# Side-chain changes in a minibinder against a helix-turn-helix regulator

The target was a helix-turn-helix transcriptional regulator from a Chloroflexota bacterium.

Target sequence: METQALVLERKIIGVLIRAARESAHRTEKQVAQRLGVSPARLRQYEMGTRDISLPELEILALSLRRPLSFFLSGDSTIVEETPAPPSAEEIRVRRAMIAAKLKQARLAAGKTKEQAAQAVGRTVAMFGRYERGLTDIPVTDLERLAEFLRVNLNYFVQESAARRKGLDLSDLEGWAKLPPDIRAFILDPVSLPYLRMALKFRDLPAAKLKELGEILLVVR

Starting binder sequence: NEKSLREMIDISADLLEQAIELKKKSKDPGEIRMAARQITRLINLLIELIFMYEEAVERRKRQ

Structure prediction before any mutation:
């Protein structure tokens, strides 16, 4: 039986997909055509009533010009746009690579197929199909398998995206001028999400900051 | 459009509330870590949606 956490995760991925599509000014039909699914199936992905796979999310990220991290846990990395969407042959290769990486991670963790199947609530036969690349693996299953096998979900993500985003740290004068407590906050990895939020707020006009605050207060 | 953006803001805010409640009530460290990650994702999404909504409102007022 699906947990409340699993349902929540699927719905969050769904609204992220819808937001990316709307921001790209694309219709459900246009995006569904790129995925090779019906518009009804895309709507199910967006509503969180059907699981989407990692290769499908990779297609969405490329097609909608979003970093894949937008759809996965955390938005900690900015990825440059990639040139062309993958072909059907590239998708099949990608699925096979994910399957092989899953098997490698399971063997490296010393886990049996039975233990991995149980961790995601699947039969051993179905998990065997995952490792042979015979079926699509729901991204939520991959997230649970990653946690179970103690690997980062990025282990399964395609590495072909060249990260040429260099950090220019030549401005050490600016660093030295920061108060020591601010420097300590910046160096703490737990602070990164707050730093990203602060950067977004820095650029907002005061009226928009007030509106954001009002929306967040309604949520609580 | 403005209507669709407002819908996504409302949906995201509801999901954010659910993620906060899950983090508060859960006794499973894995679930707590997952919920914390979802809270961060939803806040980032809400910020983006609010920017898009305000831009759409401003565009309509100029027309």
């Amino acid at each position: 039986m699906e947990t409340q956490a699993l349902v929540l995760e699927r719905k969050i991925i769904g609204v992220l997909i819808r937001a990316a599509r709307e921001s790209a000014h694309r219709t459900e039909k246009q995006v569904a055509q790129r995925l090779g699914v019906s518009p009804a199936r895309l709507r199910q992905y967006e509503m969180g009533t059907r699981d989407i796979s990692l290769p499908e999310l990779e297609i969405l990220a490329l097609s909608l010009r979003r970093p894949l991290s937008f759809f996965l846990s955390g938005d900690s990395t900015i990825v440059e746009e990639t040139p062309a969407p993958p072909s059907a042959e590239e998708i099949r290769v990608r699925r096979a690579m994910i399957a092989a990486k899953l098997k490698q991670a399971r063997l490296a963790a010393g886990k049996t197929k039975e233990q991995a199947a149980q961790a995601v609530g699947r039969t051993v036969a179905m998990f065997g199909r995952y490792e042979r690349g015979l079926t699509d693996i729901p991204v939520t299953d991959l997230e649970r398998l990653a946690e179970f096998l103690r690997v980062n979900l990025n282990y399964f993500v395609q590495e072909s995206a060249a990260r040429r985003k260099g950090l220019d740290l030549s401005d050490l004068e600016g660093w030295a001028k920061l108060p020591p407590d601010i420097r300590a906050f910046i160096l703490d990895p737990v602070s990164l999400p707050y730093l990203r939020m602060a950067l977004k707020f820095r650029d907002l006009p005061a009226a928009k900051l007030k509106e954001l605050g009002e929306i967040l207060l309604v949520v609580r | 459009n403005e209507k669709s953006l407002r819908e996504m803001i409302d949906i995201s805010a509801d999901l954010l509330e659910q993620a906060i409640e899950l983090k508060k009530k859960s006794k499973d460290p894995g679930e707590i870590r997952m919920a914390a990650r979802q809270i961060t994702r939803l806040i980032n999404l809400l910020i983006e949606l609010i920017f898009m909504y305000e831009e759409a409102v401003e565009r309509r007022k100029r027309q």

All structures were modelled, and every binding effect was predicted from them rather than measured.

## 1. Glu31→Met and Leu45→Phe

With Glu31→Met and Leu45→Phe, the binder's predicted hold was weaker than that of the starting design, which remained the baseline. On the binder's second helix, Met31 lay against target Ala5, as glutamate had. Phe45 kept leucine's contacts with target Val15 and Leu16 and added Ala19, but packing elsewhere on target Glu22 and Ser23 disappeared. The ring may have crowded this surface, although neither change was tested alone.

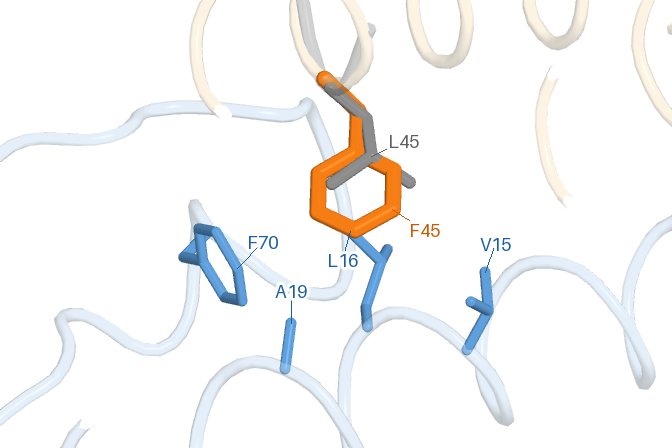
Leu45→Phe, with the old side chain gray, the new one orange, and target Val15, Leu16, Ala19 and Phe70 blue. Dashes in these pictures mark polar contacts in a single prediction; the text goes by what most predictions agree on, which may be fewer bonds.

## 2. Ile11→Val

Ile11→Val roughly matched the baseline in predicted binding and was not retained. On the first helix, isoleucine had rested against target Val15, whereas valine, one carbon smaller, only grazed it. Close packing there appeared dispensable.

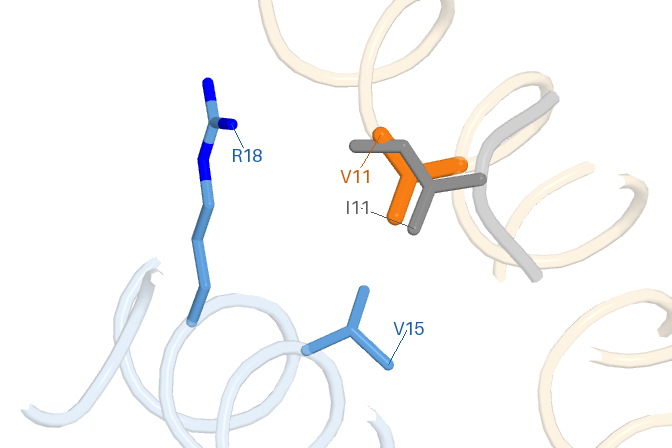
Ile11→Val beside target Val15 and Arg18.

## 3. Met52→Arg

The Met52→Arg variant was predicted to associate more readily and became the baseline. Late in the second helix, arginine preserved methionine's contact with target Ser23 but brought a positive charge near target Arg66, so local chemistry did not explain the gain. The benefit may have come from a shift of the binder, which brought its Met34 against target Arg144 and its Gln38 against target Glu9.

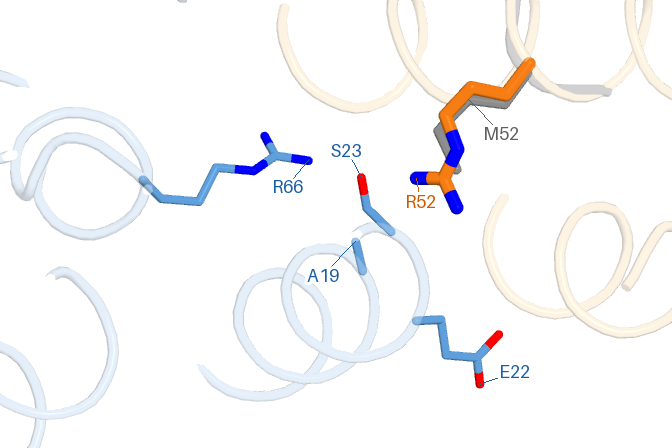
Met52→Arg near target Ser23 and Arg66, with the old binder superimposed on the new pose.

## 4. Arg52→Phe and Glu54→Lys

With Arg52→Phe and Glu54→Lys, the modelled binder gripped the target worse than the baseline. Phe52 escaped the like charge of target Arg66 but lost Ser23. Lys54 formed a salt bridge with target Glu211, where glutamate had made no lasting contact. Apparently better charge pairing was therefore insufficient.

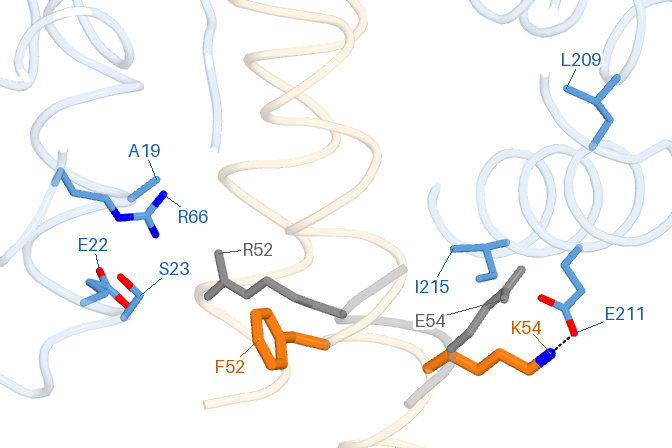
Arg52→Phe and Glu54→Lys with target Ser23, Arg66 and Glu211.

## 5. Met34→Tyr

According to the prediction, the Met34→Tyr variant bound worse than the baseline. Methionine, early in the second helix, had touched target Glu9 and Arg144. Tyrosine gave up Arg144 while packing against target Ala5 and Glu9 and hydrogen-bonding to their backbone. These added bonds left the loss unexplained, though a rigid ring may have fitted less easily than a flexible chain.

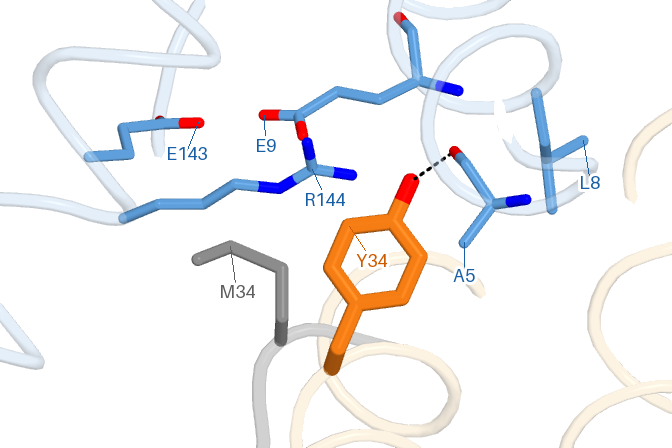
Met34→Tyr among target Ala5, Glu9 and Arg144.

## 6. Gln18→Trp

Gln18→Trp made essentially no difference to computed engagement and was not kept. On the first helix, glutamine had met only target Leu8, while the broad indole also covered Gln4 and Val7. The binder shifted, however, and its Arg37 lost a salt bridge to target Glu147, one of several losses that may have offset the extra packing.

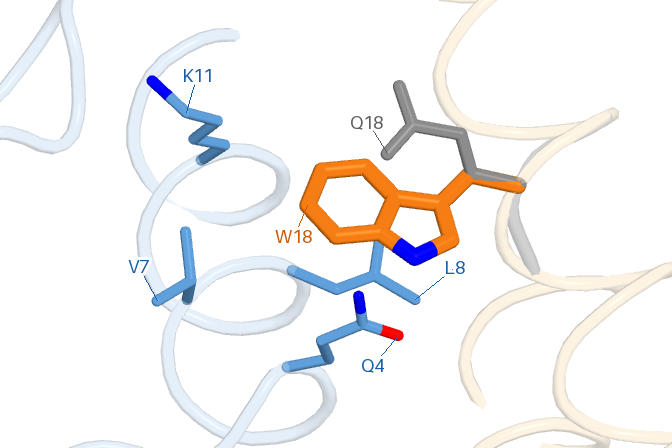
Gln18→Trp near target Gln4, Val7 and Leu8, with the old binder overlaid on the new pose.

## 7. Ile9→Trp and Met34→Thr

In the variant carrying Ile9→Trp and Met34→Thr, the predicted hold was weaker than the baseline's. Trp9 reached target Ile215, where isoleucine had lacked a stable partner. The short, branched Thr34 lost target Arg144 and merely brushed Glu9. Reduced reach was a plausible cause, but the two changes could not be separated.

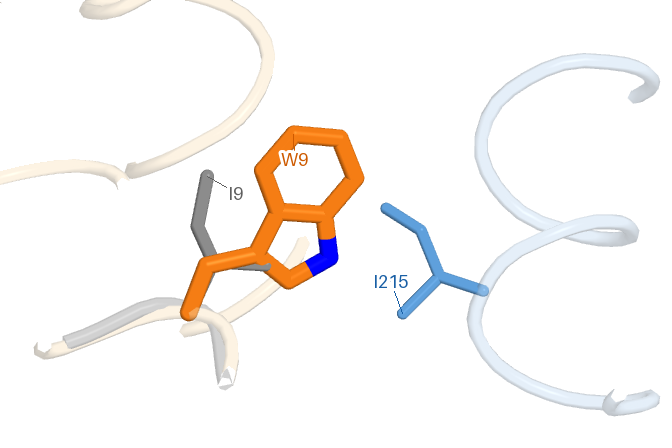
Ile9→Trp beside target Ile215, with the old binder overlaid on the new pose.

## 8. Glu54→Tyr

Glu54→Tyr underperformed the baseline in predicted binding. Tyrosine gave this unengaged position contacts with target Glu211 and Ile215. The binder moved, and its Arg41 lost a hydrogen bond to the backbone of target Phe71, which perhaps mattered more than the new packing.

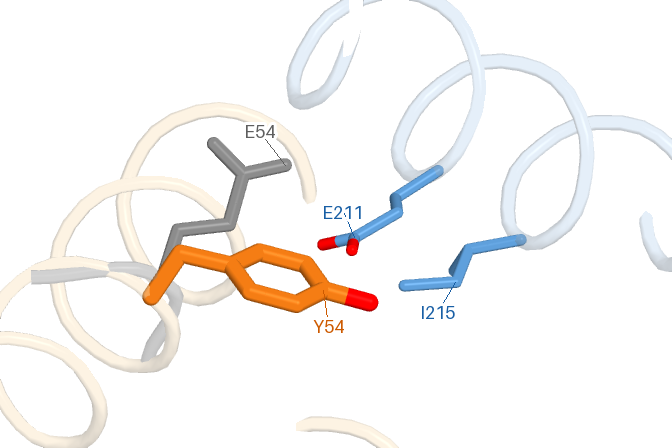
Glu54→Tyr near target Glu211 and Ile215, with the old binder superimposed on the new pose.

## 9. Glu48→Asn and Tyr53→Glu

The variant with Glu48→Asn and Tyr53→Glu was expected to associate less readily than the baseline. Shorter and neutral, Asn48 lost the salt bridge to target Arg66 and found no replacement. Binder position 53 made no persistent contact in either form, so the broken bridge was the likelier, though unproven, cause.

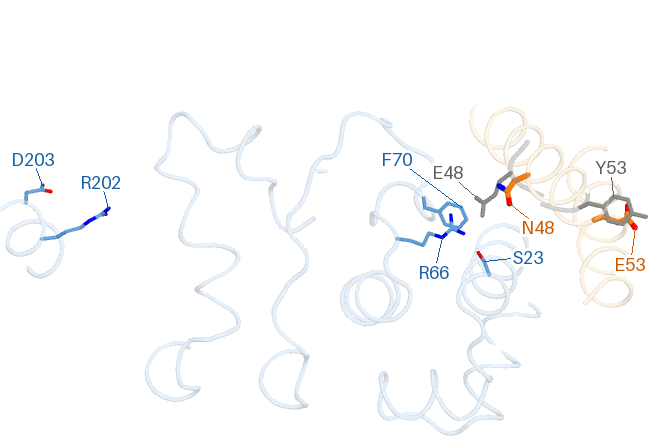
Glu48→Asn and Tyr53→Glu with target Arg66, Arg202 and Asp203.

## 10. Glu48→Asp and Phe51→Tyr

With Glu48→Asp and Phe51→Tyr, the computed grip was poorer than the baseline's. Asp48 kept the charge but exchanged target Arg66 for Lys200 and Ser76. Tyr51, unlike phenylalanine, settled against target Leu204, Pro205 and Lys208, while binder Arg41 again lost its bond to target Phe71. Glutamate's length may thus have mattered alongside its charge.

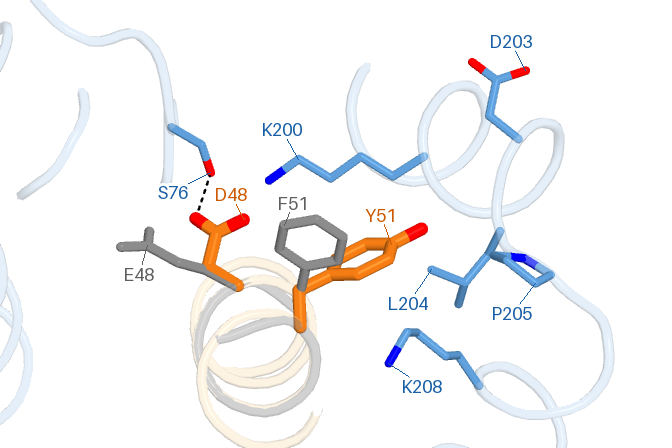
Glu48→Asp and Phe51→Tyr near target Ser76, Lys200 and Leu204, with the old binder overlaid on the new pose.

## 11. Ala13→Met and Leu15→Asn

The variant with Ala13→Met and Leu15→Asn was predicted to bind better, and both first-helix changes joined Arg52 in the baseline. Neither residue at position 13 engaged the target steadily, and Asn15 kept leucine's contacts with target Leu8 and Ile12 but lost Lys11. The gain may instead have reflected repositioning: binder Met34 moved onto target Ala5 and Leu6, and binder Gln38 hydrogen-bonded to the backbone of that alanine. Neither change could be credited alone.

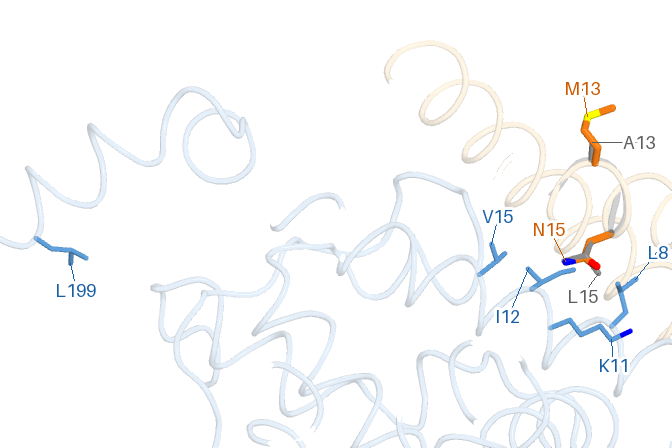
Ala13→Met and Leu15→Asn with target Leu8, Lys11, Ile12 and Leu199.

## 12. Leu45→Lys and Arg52→Ala

The predicted outcome of Leu45→Lys and Arg52→Ala was a large loss of engagement relative to the new baseline. Lys45 kept target Leu16 and traded Val15 for Phe70, placing a charge among hydrophobic residues, probably at a cost. Ala52 could not keep arginine's hydrogen bond to target Ser23, and the bridge from binder Glu48 to target Arg66 also broke.

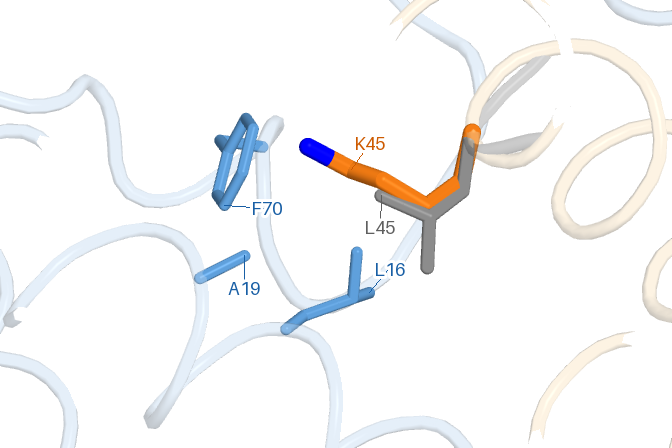
Leu45→Lys near target Leu16, Ala19 and Phe70, with the old binder superimposed on the new pose.

## 13. Leu49→Ala

In the Leu49→Ala variant, the modelled hold was weaker than the baseline's. Leucine had only skimmed target Ala19, and alanine made no consistent contact. So small a difference hardly explained the result; leucine may have supported the binder's own packing or orientation.

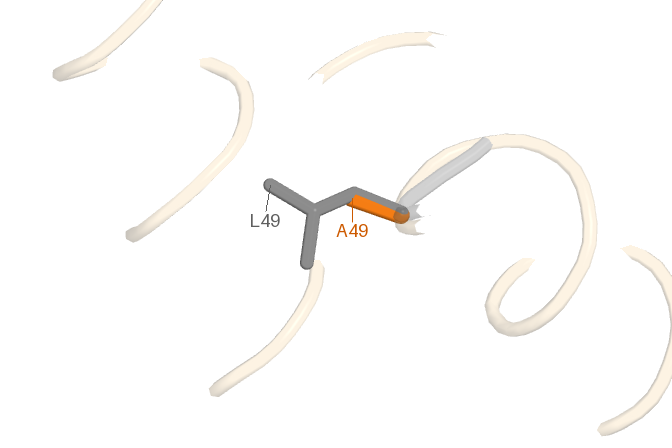
Leu49→Ala, with the old binder overlaid on the new pose and no target residue near enough to draw.

## 14. Leu22→Tyr and Leu42→Phe

Together, Leu22→Tyr and Leu42→Phe fell far below the baseline in predicted binding. Tyr22 kept target Ala5 and added Gln4, while Phe42 stayed on target Ile12. Other binder residues, however, lost packing against target Leu6, Ile12 and Val15, suggesting that one or both rings disturbed a close fit.

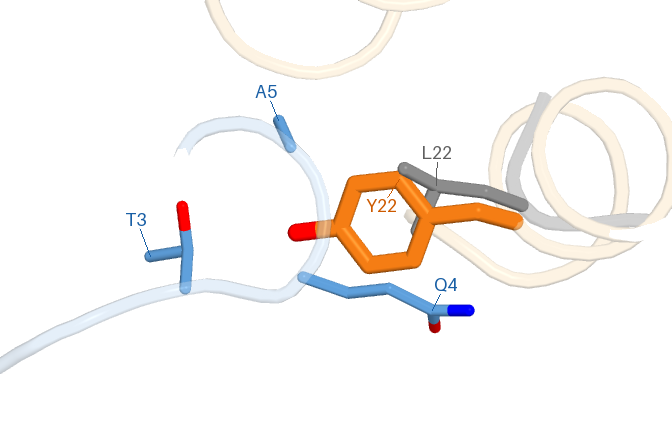
Leu22→Tyr near target Thr3, Gln4 and Ala5, with the old binder overlaid on the new pose.

## 15. Glu48→Trp

The Glu48→Trp variant was predicted to associate less readily than the baseline. Tryptophan replaced the salt bridge to target Arg66 with packing against Ala19 and Ser23. Hydrogen bonds from binder Asn44 and Arg52 to target Gly74 and Ser23, respectively, also vanished. Added nonpolar contact apparently could not replace these polar links.

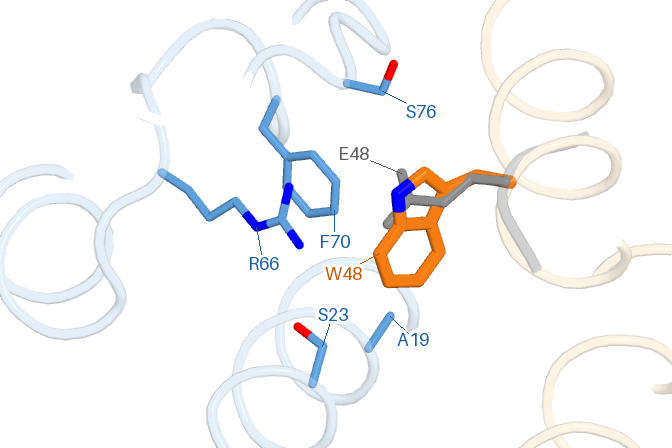
Glu48→Trp near target Ala19, Ser23 and Arg66, with the old binder superimposed on the new pose.

## The resulting design and its interface

The best design carried Ala13→Met, Leu15→Asn and Met52→Arg. It was predicted to bind far better than the start, with a confidently modelled interface.

Final sequence: NEKSLREMIDISMDNLEQAIELKKKSKDPGEIRMAARQITRLINLLIELIFRYEEAVERRKRQ

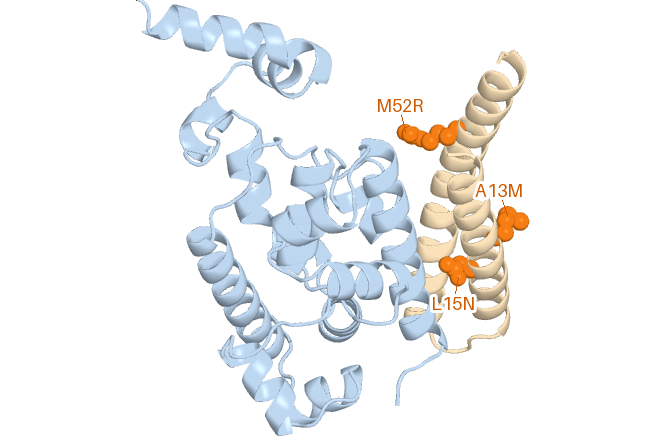
The final complex, with the target pale blue, the binder pale orange and the changed side chains as orange spheres.

The predictions favored aliphatic packing along target Ala5, Leu6, Ile12, Val15 and Leu16, supplied by binder Met8, Ile11, Leu22, Met34, Leu42 and Leu45. Polar residues surrounded this strip. Binder Ser4 and Glu7 engaged target Arg18, binder Arg33 paired with target Glu147, and binder Gln38 and Arg41 met target Glu9. Binder Arg41 and Asn44 also bonded to the target backbone at Phe71 and Gly74.

Among the binder positions varied, the models favored glutamate at 48 to reach target Arg66, arginine at 52 beside target Ser23, and Met13 with Asn15 as a pair. They disfavored replacing Met34 or trimming Leu49, as well as combinations that put rings at 22, 42 or 45 or a charge at 45. New contacts with the target's C-terminal region, from Lys200 onward, repeatedly accompanied weaker predicted binding, suggesting that preserving the existing fit mattered more than enlarging the interface.